Nanobody swaps against a Mesorhizobium MurR/RpiR regulator

The target is a MurR/RpiR family transcriptional regulator from Mesorhizobium.

Target sequence: MANVELLAARPVSQRPMPARNGRPTPPPTLVAALASGPKLVAKHPALGDFLRSRWADAAFMTATGMAEATGLPTTTLIRLLAALGYPNFRSFRDTVRAQLRST

Starting nanobody, numbered sequentially along the chain: DVQLVESGGGLVQPGGSLRLSCAASGFTLSNYNNGWFRQAPGKEREFIGAITLEDGTIFYAVSVKGRFTISRDNSKNTLYLQMNSLRPEDTAVYYCAAIQEVGRLGGLQYYWGQGTLVTVSS

Modelled complex:
Amino acid sequence: MANVELLAARPVSQRPMPARNGRPTPPPTLVAALASGPKLVAKHPALGDFLRSRWADAAFMTATGMAEATGLPTTTLIRLLAALGYPNFRSFRDTVRAQLRST
Amino acid sequence: DVQLVESGGGLVQPGGSLRLSCAASGFTLSNYNNGWFRQAPGKEREFIGAITLEDGTIFYAVSVKGRFTISRDNSKNTLYLQMNSLRPEDTAVYYCAAIQEVGRLGGLQYYWGQGTLVTVSS
Repeated sequence: MANVELLAARPVSQRPMPARNGRPTPPPTLVAALASGPKLVAKHPALGDFLRSRWADAAFMTATGMAEATGLPTTTLIRLLAALGYPNFRSFRDTVRAQLRST
Repeated sequence: DVQLVESGGGLVQPGGSLRLSCAASGFTLSNYNNGWFRQAPGKEREFIGAITLEDGTIFYAVSVKGRFTISRDNSKNTLYLQMNSLRPEDTAVYYCAAIQEVGRLGGLQYYWGQGTLVTVSS
């Protein structure tokens, strides 16, 4: 069955809701990266908002999906993550997943 | 006719156990990320644990690690949450979710069940 089935569904007994994982403690490396790179984050406000409030969603995403969610080309997202201290998307996602495990 | 239906909630004493089920119909659970979440009265919905689509990793929030176990039976298209050593702070409505990566519409789309109430009280 194709993954598109959920997008076409009429969830009579289920309502789509804004996605929310509770608010677990963010990874310390992410907190540090945001503090040390305020200009970089300010130039890309959708990325900044994602990193501050929705970072945990990355546990379930691909690089392309996060790029689309933040309004960036995928290559730009990867370069910005590297500038923030995450050499590639997998490194960032692994940090997010490890933080969810520890909290 | 896409649906997620949680069941198995109820009243249990501290230290007790419950097993929650989340039966999916109209789609195949293993084609999505699957997660358990809970919402206590007056609080925001909180992550409990998940099975990821891309690599099949199972991981948990620290508040439930070692006490809760997620499993999925693909032949029954059903996700489970085994909850042991329950505490009063585990009292909440428990939701399962299928989580799909969608493009420009916000990155992720969560499809929720209706929830099942777990009350841990003496």

All structures and binding changes here are computed predictions, with nothing measured at the bench.

Trial 1 makes Leu108→Pro in the binder's CDR3 and comes out behind the starting design in the prediction. Neither version docks in a reliable position, so contacts cannot explain the drop. The starting design remains the template, the best design so far, on which each new swap is made.

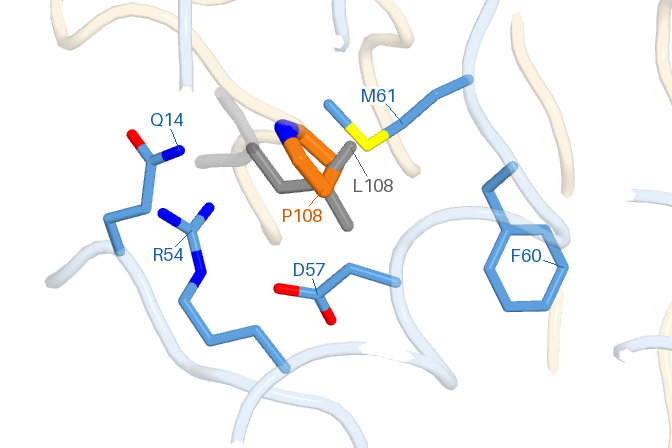
Leu108→Pro, with the old side chain gray, the new one orange, and target Gln14, Arg54, Asp57, Phe60 and Met61 blue. These views use one predicted model apiece and draw its polar contacts as dashes; the description keeps to bonds found in a majority of the models.

In trial 2, Glu54→Lys in CDR2 also comes out behind. The swap reverses a charge, but with the placement still uncertain, no target residue can be tied to the result.

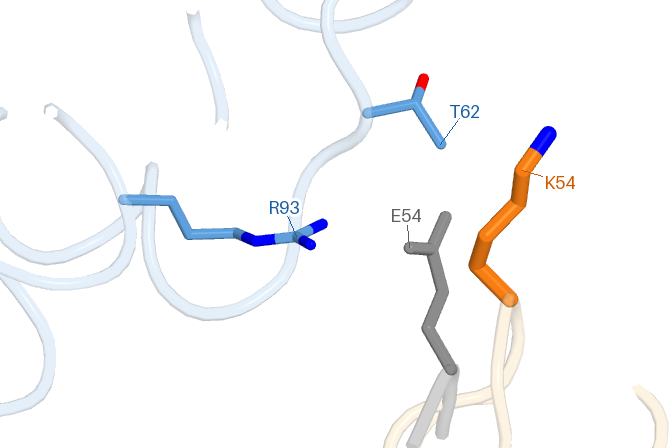
Glu54→Lys with target Thr62 and Arg93.

Trial 3, Arg104→Thr in CDR3, comes out about level with the template. Removing this positive charge leaves the docking unresolved, and the swap is dropped.

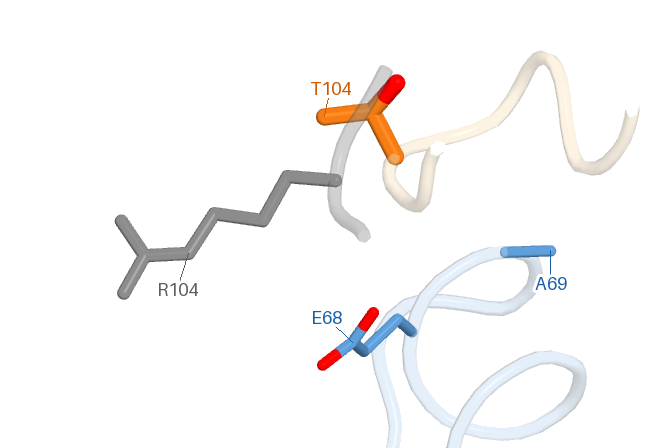
Arg104→Thr with target Glu68 and Ala69.

Trial 4 tries Glu54→Leu, and the prediction is essentially unchanged. A hydrophobic side chain here does not settle the binder either, so the template stays.

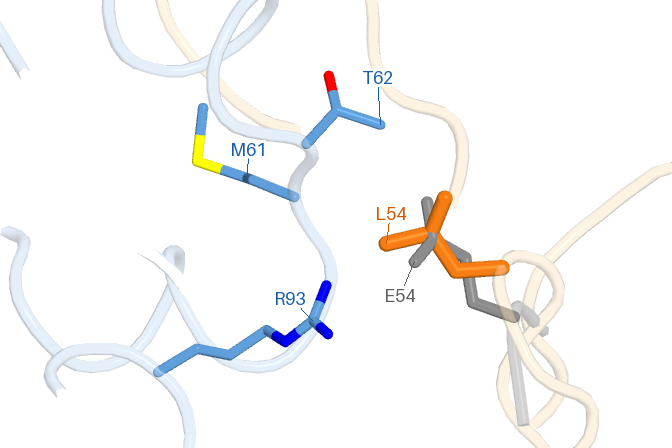
Glu54→Leu with target Met61, Thr62 and Arg93.

Trial 5 pairs Glu54→Asp with Thr57→Asp in CDR2 and comes out ahead in the prediction. The binder now has a credible pose. Its Asp54 rests against target Thr62 and forms a salt bridge with Arg93, while its Asp57 bridges to target Arg97 and Arg101. Short acidic side chains seem to suit this row of helical arginines, although the trial cannot divide the credit between the swaps. Both enter the template.

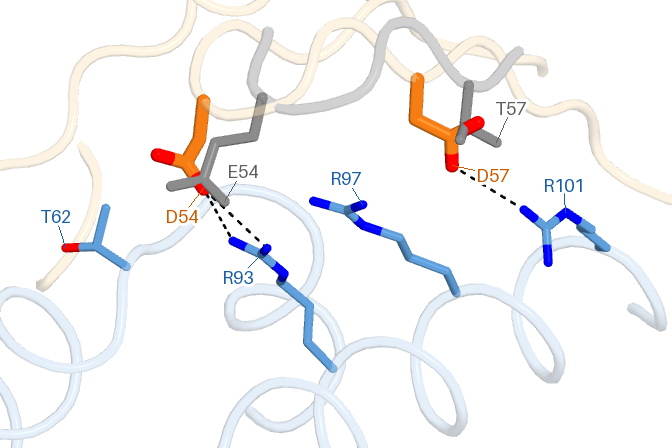
Glu54→Asp and Thr57→Asp with target Thr62, Arg93, Arg97 and Arg101.

With Gly103→His in CDR3, trial 6 finishes about even with the template. The glycine only grazes target Glu68, whereas the histidine lies against Thr64 and Glu68 and hydrogen-bonds to the latter. These added contacts bring no clear predicted benefit, and the binder keeps Gly103.

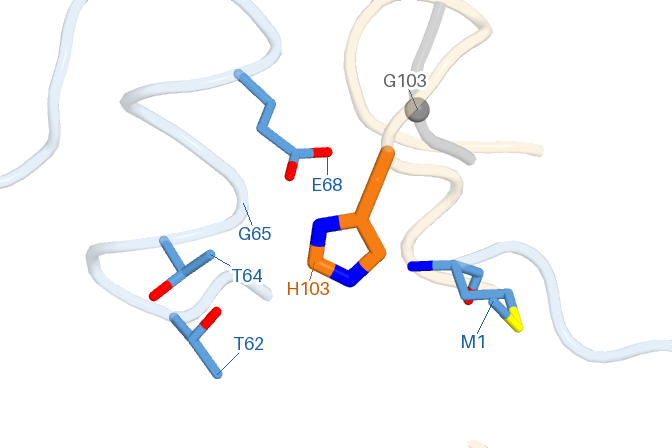
Gly103→His with target Met1, Thr62, Thr64, Gly65 and Glu68.

Trial 7 makes Phe27→Glu in CDR1, which comes out ahead. The phenylalanine leans on target Leu6, while the glutamate finds no lasting partner. The pose shifts, parting binder Val62 from target Ser102 and binder Glu101 from target Gly65. Contacts are only lost, so they do not explain the gain. Glu27 is carried forward.

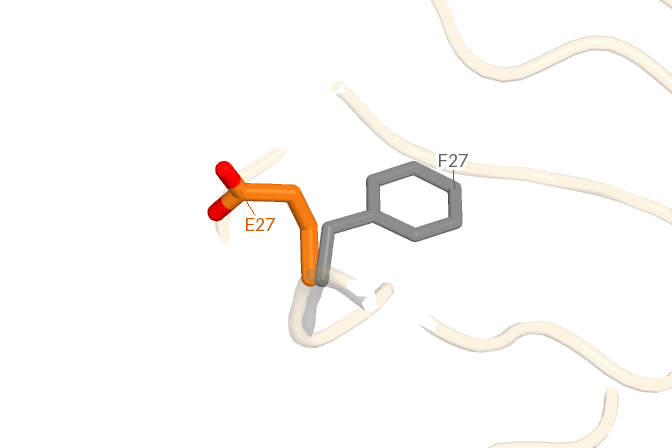
Phe27→Glu, with the old binder laid onto the new pose and no target residue near enough to draw.

In trial 8, Asn33→Ser in CDR1 puts the design behind in the prediction. The asparagine sits against target Phe60 and hydrogen-bonds to its backbone, but serine hardly reaches that residue. The binder moves and its Glu101 regains target Gly65, which apparently does not compensate. Serine is probably too short for the backbone bond, and Asn33 stays.

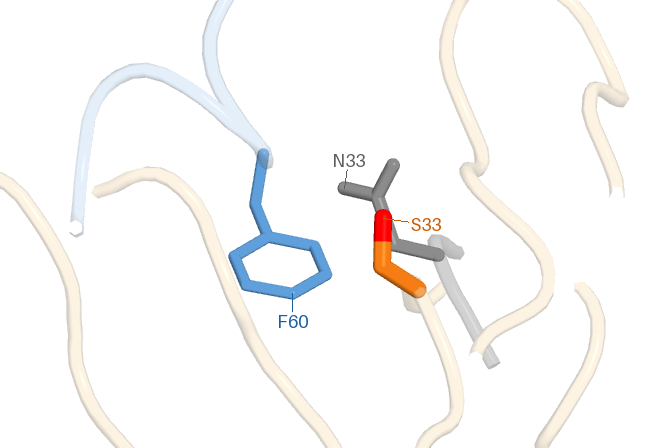
Asn33→Ser with target Phe60.

Trial 9, Asp55→Gln in CDR2, comes out behind. The aspartate forms salt bridges with target Arg93 and Arg97, whereas the neutral glutamine merely brushes Arg90. In the altered pose, binder Asp54 picks up target Arg97 but leaves Thr62. This suggests that a neighboring acid cannot fully stand in for the charge at binder position 55. The swap is dropped.

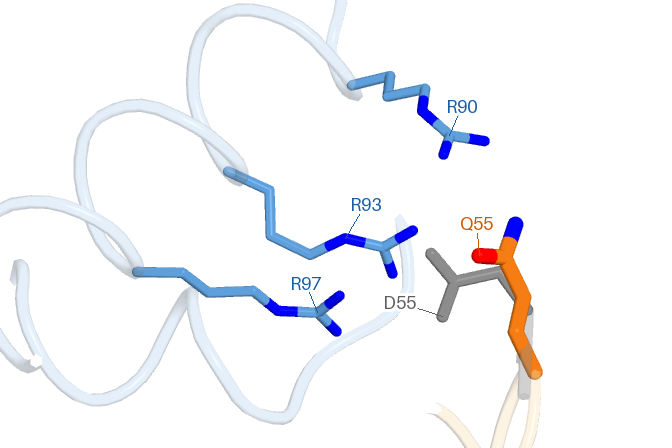
Asp55→Gln with target Arg90, Arg93 and Arg97.

Trial 10 combines Glu101→Ser and Leu105→Gly in CDR3, and the prediction puts it far behind. Binder Glu101 fits against target Met61 and Thr62, hydrogen-bonding to both the backbone and side chain of Thr62; serine only skims Gly65. Binder Leu105 lightly touches target Arg54, Glu68 and Ala69, and glycine retains just a faint contact with Glu68. The shifted binder gains contacts with target Ala19, Arg101 and Ser102. Losing the Thr62 bonds is a plausible cause of the drop, but glycine may also loosen the loop. Neither swap is kept.

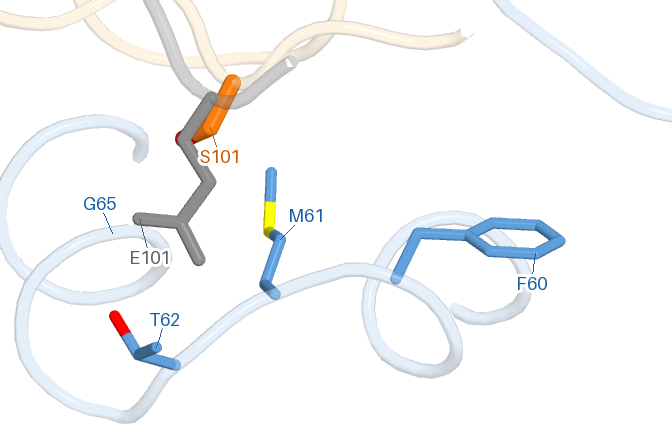
Glu101→Ser with target Phe60, Met61, Thr62 and Gly65.

Trial 11 makes Asp55→Lys and comes out behind. The bridges to target Arg93 and Arg97 give way to a positive charge close to Arg90. As the pose moves, binder Asp54 loses target Thr62 and binder Asp57 loses target Arg97. Since neutral glutamine also falls behind, the missing acid is the likely common cause, with repulsion possibly contributing here. Asp55 remains.

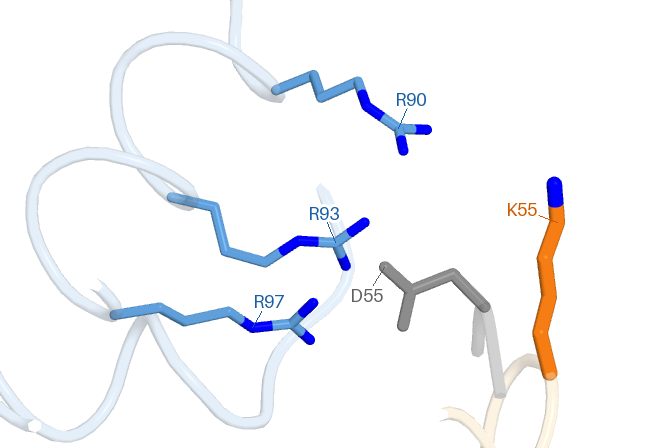
Asp55→Lys with target Arg90, Arg93 and Arg97.

In trial 12, Asn33→Tyr and Leu108→Val together come out behind in the prediction. Tyrosine still meets target Phe60 but trades the backbone hydrogen bond for a bond to Arg97. Valine, like leucine, contacts target Asp57, Phe60 and Met61. The binder shifts, linking its Asp54 to target Arg97 and its Tyr60 to target Arg101, while its Ala50, Asp54 and Asp55 lose target Phe60, Thr62 and Arg93, respectively. This trial alone cannot assign the loss to either swap, and the template holds.

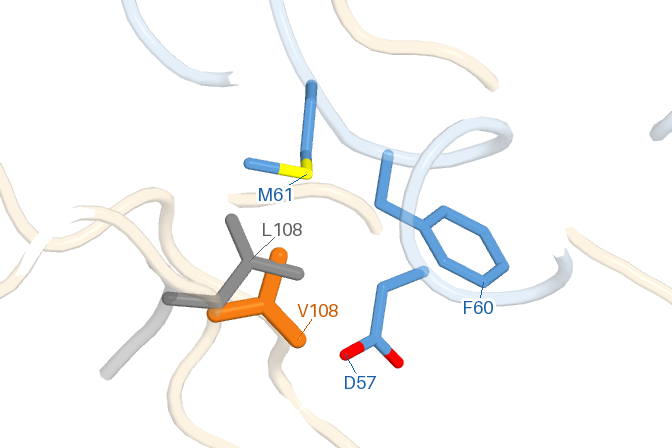
Leu108→Val with target Asp57, Phe60 and Met61.

Trial 13 takes Leu108→Val alone, and it comes out ahead. The smaller side chain stays against target Asp57 and Met61 but gives up Phe60. With the pose adjusted, binder Tyr60 gains a backbone hydrogen bond to target Arg101, binder Val62 settles against that arginine, and binder Glu101 reaches target Gly65. Less bulk may let the binder seat better. Val108 joins the template, and the comparison points to Tyr33 as the liability in trial 12.

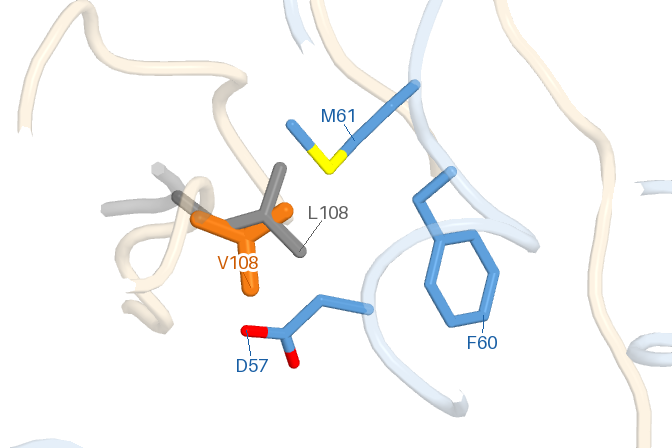
Leu108→Val as a single swap, with target Asp57, Phe60 and Met61.

Trial 14 brings Gly103→Met and Gly106→Asp into CDR3 and lands far behind in the prediction. Methionine exchanges a glancing contact with target Glu68 for packing against Thr64. Binder Gly106 lies at the edge of target Phe50, Arg54, Asp57 and Ala69, and its replacement makes a backbone hydrogen bond to Arg54. The binder repositions, adding contacts through its Asp54, Tyr110 and Trp112, but its Asp54, Asp55 and Asp57 lose target Thr62, Arg93 and Arg97, respectively. Added bulk or reduced flexibility may pull CDR2 out of place, though neither swap is isolated. Both glycines stay.

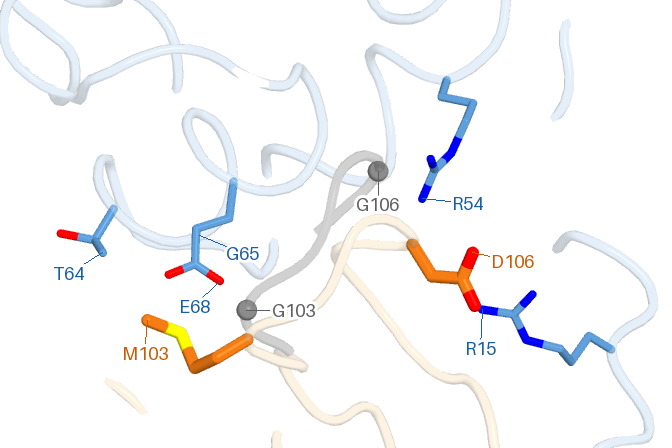
Gly106→Asp and Gly103→Met, with the old binder laid onto the new pose, beside target Arg15, Arg54, Thr64, Gly65 and Glu68.

With Glu101→Thr, trial 15 comes out far behind. Threonine keeps touching target Met61 and Gly65 but makes none of the glutamate's hydrogen bonds to Thr62 and Gly65. In the changed pose, binder Asp54 gains target Arg97, while the framework loses contacts with target Gly22 and Arg101. This single swap suggests that glutamate's reach and hydrogen bonding matter greatly, in line with trial 10. Glu101 is retained.

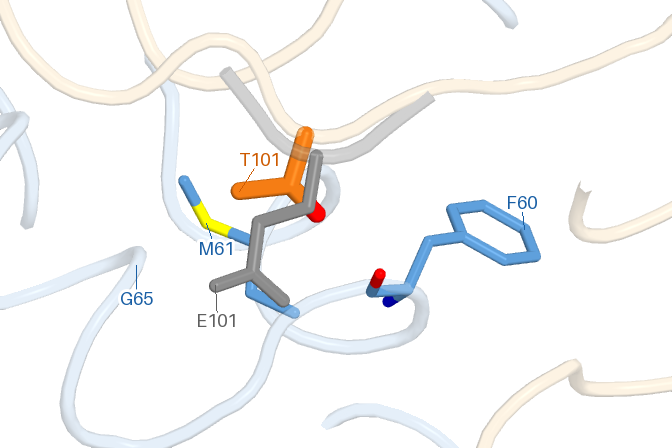
Glu101→Thr, with the old binder laid onto the new pose, beside target Phe60, Met61 and Gly65.

Trial 16, Asp54→Glu, comes out behind in the prediction. The restored glutamate still lies against target Thr62 but lacks the salt bridge to Arg93. The charge is the same, so the extra methylene probably misplaces the carboxylate. This supports a role for Asp54 in trial 5, and it stays.

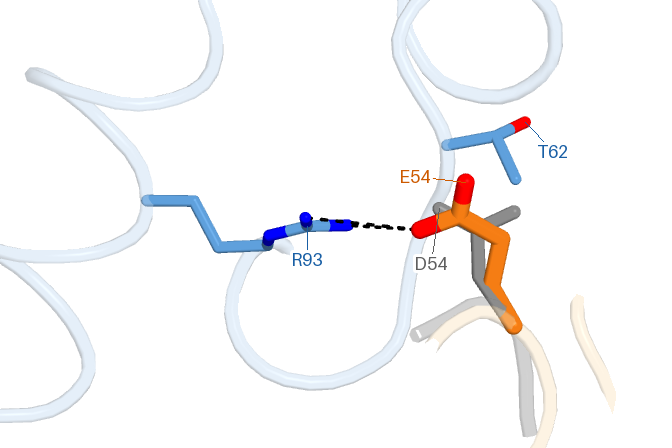
Asp54→Glu with target Thr62 and Arg93.

The best design is the template from trial 13, carrying Phe27→Glu, Glu54→Asp, Thr57→Asp and Leu108→Val. It comes out far ahead of the start, with a confidently predicted interface.

Final sequence: DVQLVESGGGLVQPGGSLRLSCAASGETLSNYNNGWFRQAPGKEREFIGAITLDDGDIFYAVSVKGRFTISRDNSKNTLYLQMNSLRPEDTAVYYCAAIQEVGRLGGVQYYWGQGTLVTVSS

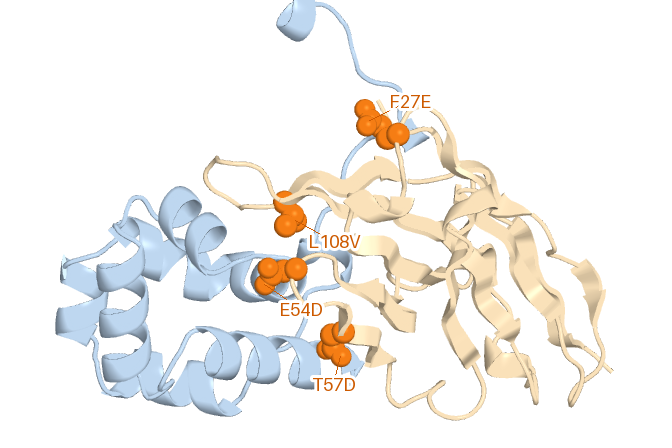
The whole final complex, with the target pale blue, the binder pale orange and side chains that differ from the start as orange spheres.

Against this target, the predictions favor an acidic CDR2, with aspartates at binder positions 54, 55 and 57 facing target Arg93 and Arg97. They also favor polar side chains of suitable reach: binder Glu101 bonding to target Thr62 and Gly65, and binder Asn33 bonding to the backbone of target Phe60. Binder Ala50, Phe59 and Ile99 give that phenylalanine hydrophobic company, while the framework meets target Leu100 and Arg101. A compact valine is preferred to leucine at binder position 108, beside target Asp57 and Met61, and binder Glu27 is favored without an evident partner.

The predictions argue against lengthening the binder's Asp54, neutralizing or reversing its Asp55, shortening its Glu101, exchanging its Asn33 for serine or tyrosine, and putting methionine and aspartate together in place of its Gly103 and Gly106.